# Design review: a minibinder against MJ1583

The target was the probable S-adenosyl-L-methionine-binding protein MJ1583 from Methanocaldococcus jannaschii.

Target sequence: MYYLKPIGVVEQNENYTVLNIFDEFVEGLDGLKEGDYIIVLVWFHKNDSEEKRKILKVHPRGDINNPLKGVFATRSPYRPNPIGKYTVKIHKIYRNKIFIDKIDAYNETPIIDIKIFSEKLDCPKI

Starting binder sequence: QSLLEEFLEDVSEMEEEFERKMAEAIKSGASDDEKIKIIKMYLIMLQVFKKEFIKEYKRREASGESNQ

Here is the predicted structure of the unmutated complex.
């Protein structure tokens, strides 16, 4: 059995989303700075049910007029592991908090991981 | 150091940074939009830390940990 542990939670506010990092992981933020781009991986906990995690095909963007596609060909939160991915700019880091542009995750969404964005690694050459 | 003293130190640091950034923006001829951004960041930081302070204070009351 493999499992993930959350490293923090999303806090939604009017102008910014705040990534609240649990104290035991705060040392992992060393080296991040304002202006950096990061990849934030979250767990869509409202999709974490046996019924929803069995879904393997969806209508993209919830539009019944779009033909069914396998979930891995979409960004749907309906999938075996409801992981969300956001690439965001850091606007401020203070203590255990990272302030970023608003993202569409619910308040209190668990944060699973943060990675530095790398154009070489993250942008396919096409 | 007490919970209140930690909160007041954070607020003092936020205010000093706000004043410094606003002074730099004024000297550099920053636009109103840029100045408003500085104000919004300062206000949201205050709100976030106030909520955290109140939450931790209530948690300590409920657990019987009245802080010094």
């Amino acid at each position: 059995m493999y499992y993930l542990k959350p490293i923090g939670v999303v806090e939604q506010n009017e102008n910014y989303t705040v990534l609240n990092i649990f104290d035991e992981f705060v040392e992992g933020l060393d080296g991040l700075k304002e202006g950096d781009y990061i990849i934030v991986l979250v767990w869509f906990h409202k999709n974490d049910s046996e019924e929803k995690r069995k879904i393997l095909k969806v209508h993209p963007r919830g539009d019944i007029n779009n033909p069914l596609k396998g979930v891995f060909a979409t960004r749907s939160p309906y999938r075996p592991n409801p992981i969300g991915k956001y690439t965001v700019k850091i606007h401020k880091i203070y203590r255990n908090k990272i302030f970023i542009d608003k993202i569409d995750a619910y308040n209190e969404t668990p944060i699973i991981d943060i990675k530095i964005f790398s154009e070489k690694l993250d942008c396919p050459k096409i | 150091q007490s919970l209140l003293e930690e909160f007041l130190e954070d607020v003092s640091e936020m205010e000093e940074e706000f004043e410094r950034k606003m002074a730099e923006a004024i000297k550099s001829g920053a636009s109103d939009d840029e100045k408003i951004k500085i104000i919004k960041m300062y206000l949201i930081m205050l709100q976030v830390f106030k909520k955290e302070f109140i939450k931790e204070y209530k948690r300590r009351e409920a657990s019987g940990e009245s802080n010094q």

All structures and binding outcomes here were predicted by computation, and none was measured.

## Trial 1

With glutamine in place of Asp10, predicted binding fell. On the binder's first helix, the aspartate had hydrogen-bonded to target Tyr94 and formed a salt bridge with Arg95. Neutral glutamine touched both but made neither bond, which probably explained the loss. The starting design remained the running best.

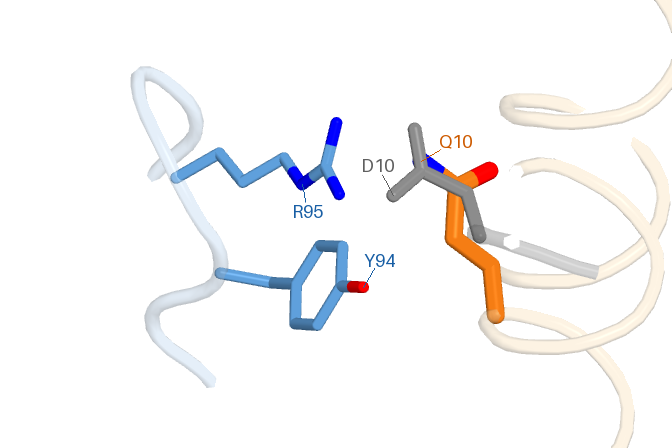
Glutamine (orange) in place of binder Asp10 (gray), with target Tyr94 and Arg95 (blue). Throughout, dashed lines are the polar contacts of just the one model drawn; the text follows the consensus of the predictions, so the two can differ.

## Trial 2

For glycine in place of Glu13 and leucine in place of Ile44, predicted affinity was about level. Glycine gave up the glutamate's bonds to target Tyr94 and Arg95. On the second helix, leucine stayed against target Phe99 and exchanged Asn13 for Tyr16. The pair was not kept.

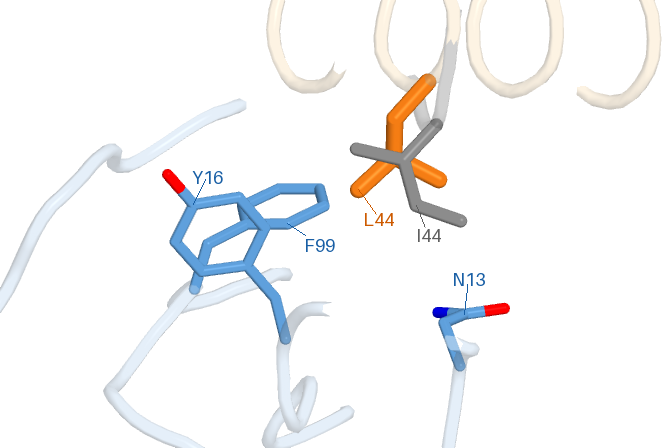
Leucine in place of binder Ile44, with target Asn13, Tyr16 and Phe99.

## Trial 3

Given isoleucine in place of Val48, the model expected weaker binding. The larger second-helix side chain met target Tyr94 and Phe99 instead of Glu11 and Lys97, while binder Asp10 lost its hold on target Tyr94 and Arg95. The extra bulk may have shifted the binder, and valine stayed.

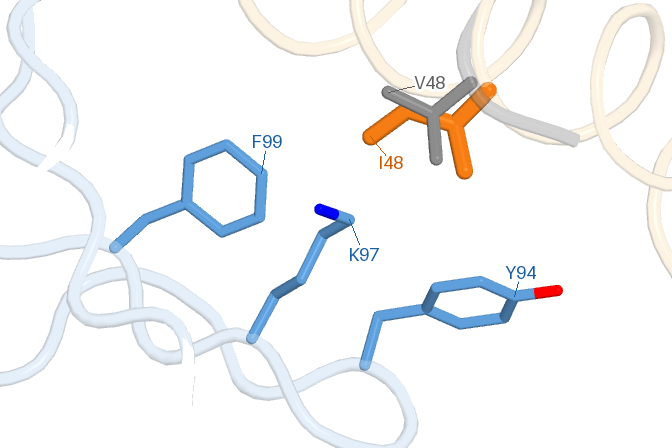
Isoleucine in place of binder Val48, with the old binder overlaid on the new pose beside target Tyr94, Lys97 and Phe99.

## Trial 4

With only glycine in place of Glu13, predicted binding rose, and this became the running best. Glycine merely grazed target Tyr94, but binder Asp10 gained contact with target Arg95, and binder Gln47 and Val48 with target Tyr16. Removing the long side chain may have let the helices settle better, a benefit that Leu44 had apparently offset in trial 2.

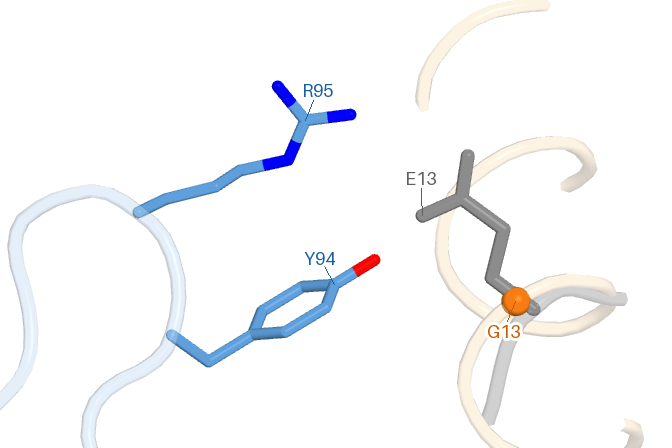
Glycine in place of binder Glu13, with target Tyr94 and Arg95.

## Trial 5

For tryptophan in place of Met41, predicted affinity was sharply down. The flexible second-helix methionine had rested against target Lys92 and Phe99. The variant could not be placed reliably on the target, so no contacts explained the loss, and it was set aside.

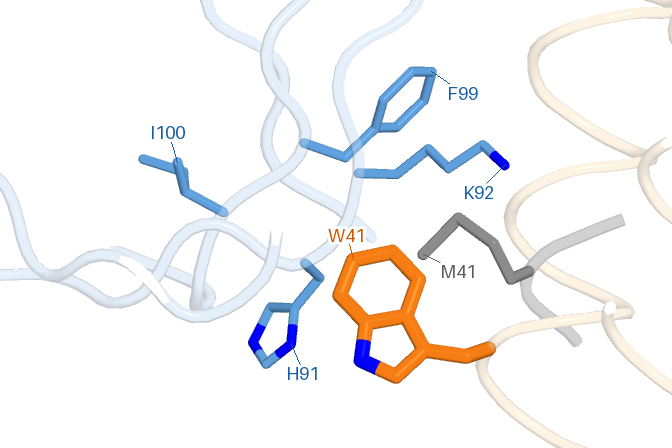
Tryptophan in place of binder Met41, with target His91, Lys92, Phe99 and Ile100.

## Trial 6

Given tryptophan in place of Phe49, the model expected much the same binding. The larger ring on the second helix kept target Tyr94 and Lys97 and added Arg95 and Phe99, but binder Asp10 lost its packing against target Tyr94 and Arg95. These changes may have cancelled out, and phenylalanine stayed.

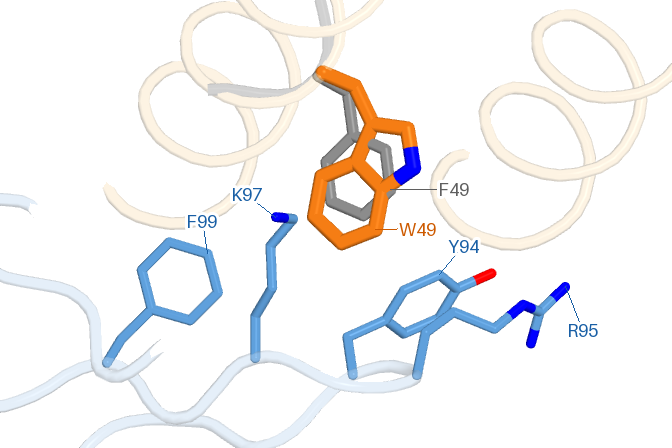
Tryptophan in place of binder Phe49, with target Tyr94, Arg95, Lys97 and Phe99.

## Trial 7

With glutamine in place of Phe49, predicted binding fell. Glutamine only brushed target Tyr94 and Lys97, where the ring had lain against both, suggesting that this patch needed a broad nonpolar surface. The mutation was dropped.

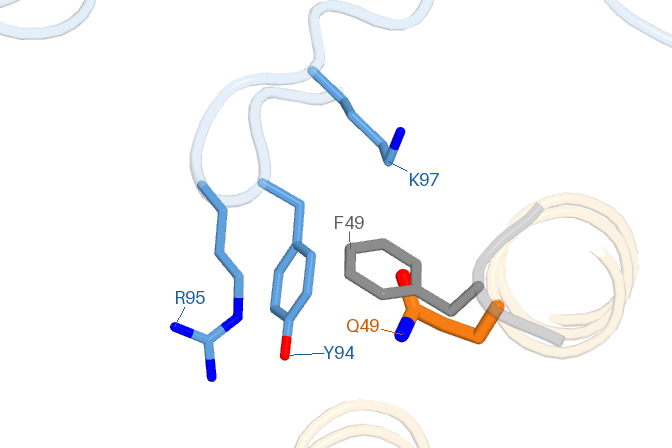
Glutamine in place of binder Phe49, with target Tyr94, Arg95 and Lys97.

## Trial 8

For tryptophan in place of Glu52, computed affinity was essentially flat. A salt bridge from the second helix to target Lys97 gave way to packing against the same lysine, whose long hydrocarbon stem may have made this an even trade. The running best was unchanged.

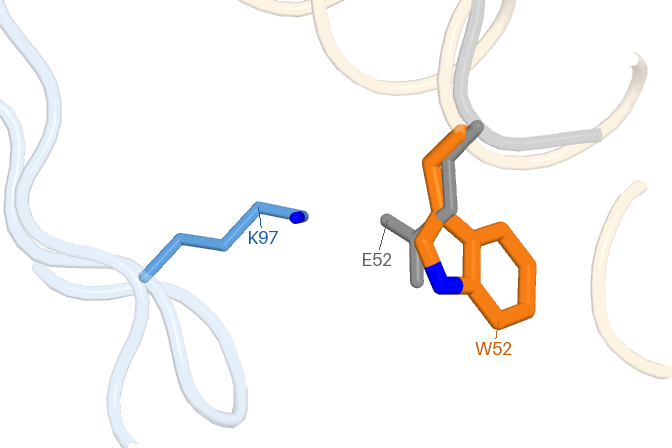
Tryptophan in place of binder Glu52, with target Lys97.

## Trial 9

Given methionine in place of Asp10, the model indicated that binding was probably diminished. Methionine touched target Tyr94 but lost the hydrogen bond to it and the salt bridge to Arg95. Binder Glu6 took up that arginine, seemingly without fully compensating, and aspartate stayed.

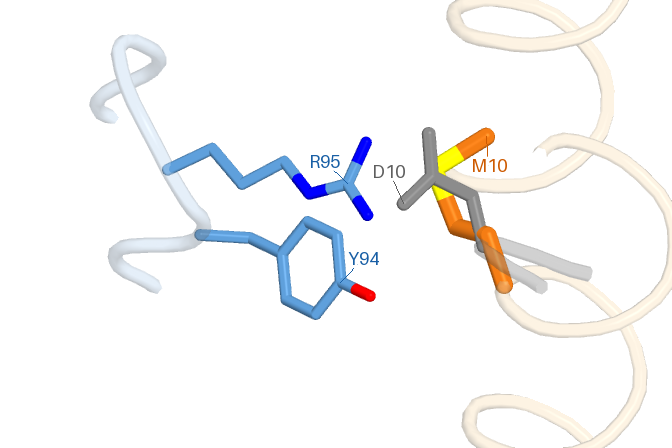
Methionine in place of binder Asp10, with target Tyr94 and Arg95.

## Trial 10

With tryptophan in place of Glu17, predicted binding fell steeply. The first-helix glutamate had paired with target Lys92 despite lying near the like-charged Glu34. No dependable pose emerged, leaving lost charge and added bulk only as possible causes. Glutamate was retained.

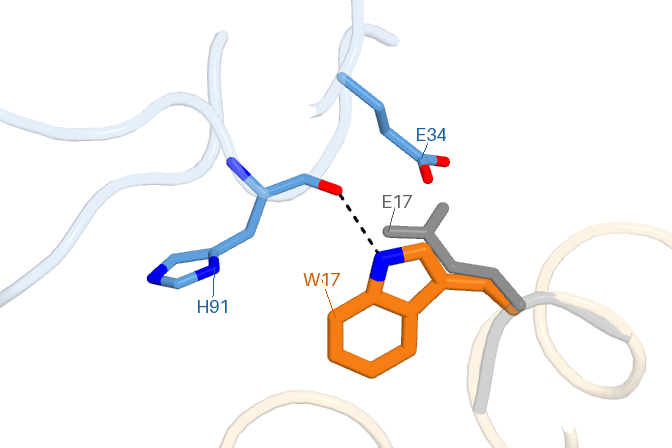
Tryptophan in place of binder Glu17, with the old binder overlaid on the new pose beside target Glu34 and His91.

## Trial 11

For arginine in place of Met41 and tyrosine in place of Phe49, predicted affinity was far lower. The old residues had covered target Lys92, Phe99, Tyr94 and Lys97. Arginine might have been repelled by Lys92, but the pose was uncertain and neither mutation was tested alone. Both were dropped.

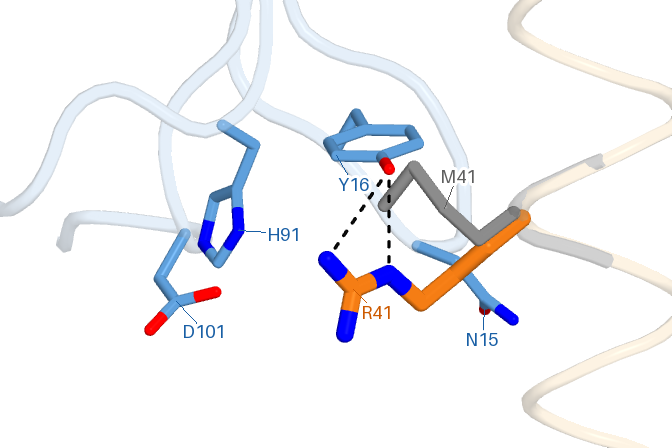
Arginine in place of binder Met41, with the old binder overlaid on the new pose beside target Asn15, Tyr16, His91 and Asp101.

## Trial 12

Given tyrosine in place of Phe7 and glutamate in place of Lys21, the model expected improved binding, and both first-helix mutations entered the running best. Position 7 made no lasting target contact before or after. The charge reversal at 21 moved its salt bridge from target Glu34 to Lys92, leaving Glu34 as the like-charged neighbour. Pairing with Lys92 may have been preferable, but the two mutations were not separated.

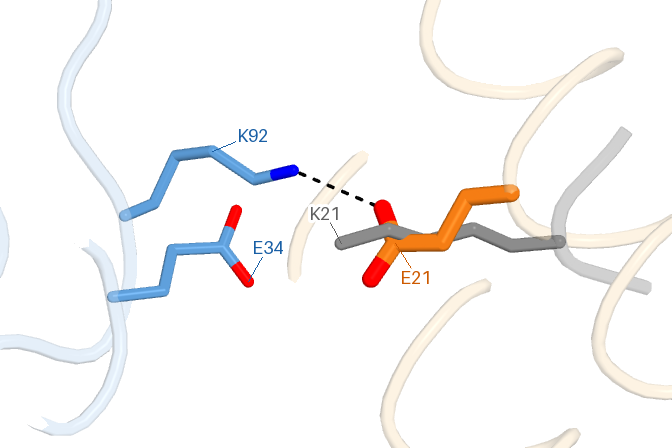
Glutamate in place of binder Lys21, with target Glu34 and Lys92.

## Trial 13

With tryptophan in place of Met41 in this new background, predicted binding rose slightly, and the mutation was kept. The ring retained target Lys92 and Phe99 and exchanged Tyr16 for His91. Only binder Tyr7 and Glu21 distinguished this variant from that of trial 5, so tolerance for the ring apparently depended on one or both.

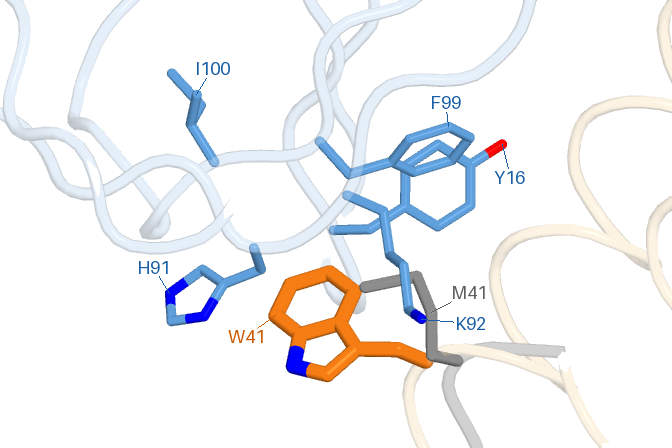
Tryptophan in place of binder Met41, with target Tyr16, His91, Lys92 and Phe99.

## Trial 14

For tyrosine in place of Met45, computed affinity dropped heavily. From the second helix, methionine had spanned target Lys92, Tyr94 and Phe99. Tyrosine hydrogen-bonded to the backbone of target His91 but left Tyr94, and binder Asp10 lost its salt bridge to target Arg95. The rigid ring probably fitted this central position poorly, and methionine stayed.

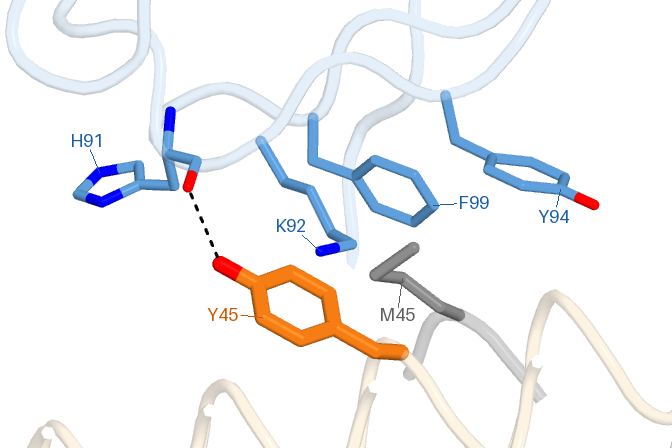
Tyrosine in place of binder Met45, with target His91, Lys92, Tyr94 and Phe99.

## Trial 15

Given phenylalanine in place of Gln47 and glutamine in place of Glu52, the model expected roughly unaltered binding. On the second helix, phenylalanine turned a glancing contact with target Tyr16 into a fuller one, while glutamine replaced the salt bridge to target Lys97 with a hydrogen bond. The effects could have been small or opposed, and neither mutation was kept.

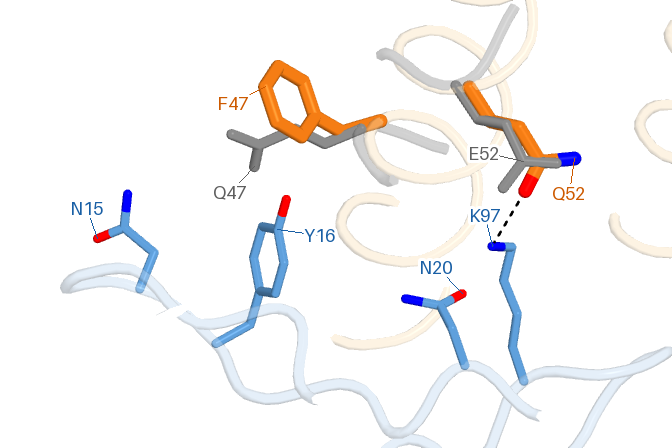
Phenylalanine in place of binder Gln47 and glutamine in place of Glu52, with target Asn15, Tyr16, Asn20 and Lys97.

## Trial 16

With leucine in place of both Ile44 and Glu52, predicted binding rose, and the pair joined the running best. Binder Leu44 kept target Tyr16 but lost Phe99. Binder Leu52 traded the salt bridge for packing across target Glu11, Asn20 and Lys97, while binder Glu6 paired with target Arg95. The broader coverage of the target's strands may have helped, though neither leucine was tested alone.

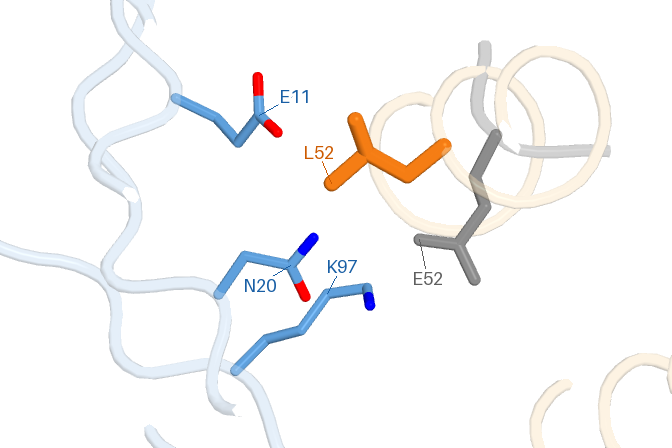
Leucine in place of binder Glu52, with target Glu11, Asn20 and Lys97.

## Trial 17

For tryptophan in place of both Phe49 and Lys51, predicted affinity was down. Binder Trp49 again added target Arg95 and Phe99, but nearby Trp51 lost the lysine's hydrogen bond to target Tyr16 and hardly reached it. Binder Glu6 also let go of target Arg95. Trial 6 pointed tentatively to position 51 as the cause, although the background had changed. Neither mutation was retained.

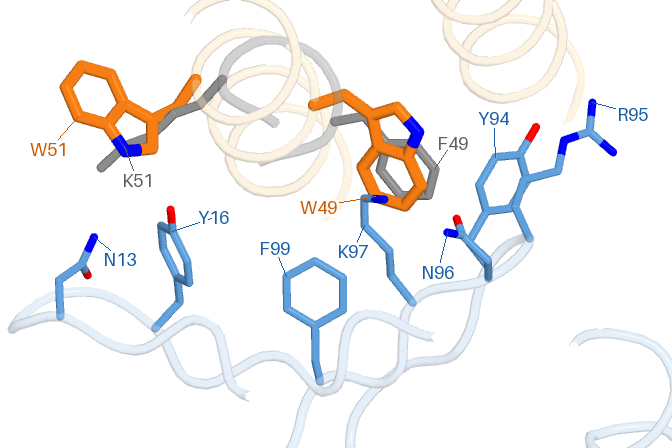
Tryptophans in place of binder Phe49 and Lys51, with target Tyr16, Tyr94, Arg95, Lys97 and Phe99.

## Trial 18

Given isoleucine in place of Met14 and aspartate in place of Phe49, the model expected greatly diminished binding. On the first helix, isoleucine kept contact with target Tyr94 and added a backbone hydrogen bond. Aspartate formed a salt bridge with target Lys97 but gave up the ring's packing there and on Tyr94. Losing the ring was a plausible cause, as in trial 7, though isoleucine could have contributed. Both were discarded.

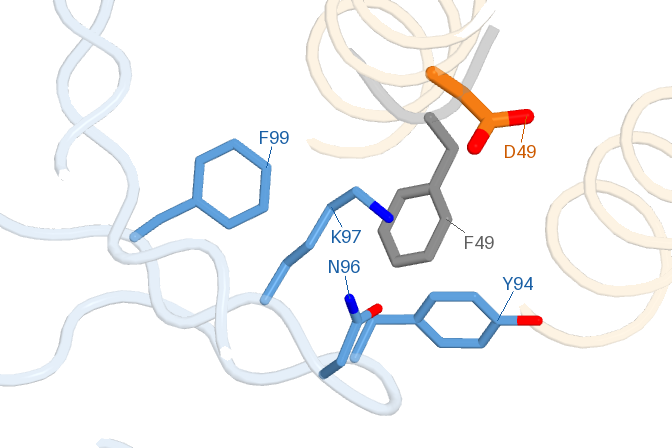
Aspartate in place of binder Phe49, with target Tyr94, Asn96, Lys97 and Phe99.

## The overall best and what the target favored

The design from trial 16 ranked highest, with a confidently modelled interface and far better predicted binding than the start. It carried Tyr7, Gly13, Glu21, Trp41, Leu44 and Leu52.

Final binder sequence: QSLLEEYLEDVSGMEEEFEREMAEAIKSGASDDEKIKIIKWYLLMLQVFKKLFIKEYKRREASGESNQ

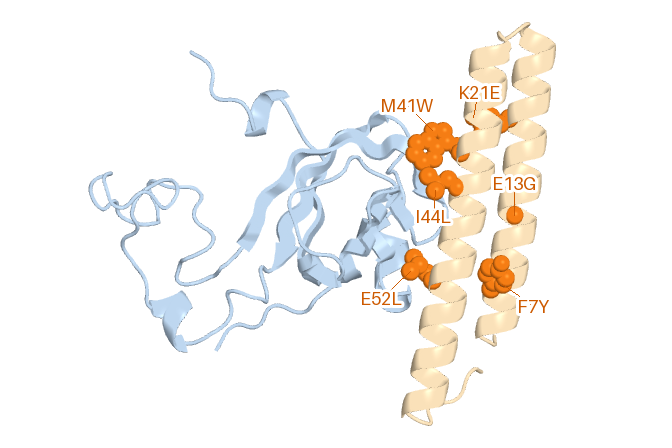
The final complex, with the target pale blue, the binder pale orange and side chains that differ from the start as orange spheres.

On the binder's second helix, the predictions favored a nonpolar face against the target's strands around Tyr16, Lys92, Tyr94, Lys97 and Phe99. That meant flexible methionine at 45, compact valine at 48 and an aromatic ring at 49. Leucines at 44 and 52 were favored as a pair, and tryptophan at 41 only slightly and only alongside Tyr7 and Glu21.

On the first helix, they favored aspartate at 10 for target Tyr94 and Arg95, glycine at 13, and glutamate at 17. Glutamate at 21, facing target Lys92, was favored together with binder Tyr7.

The predictions argued against neutral replacements at binder position 10, tryptophan at 17, tyrosine at 45, extra bulk at 48 and nonaromatic polar residues at 49. Arginine at 41 and tryptophan at 51 were also suspect, though each appeared only in a double mutation.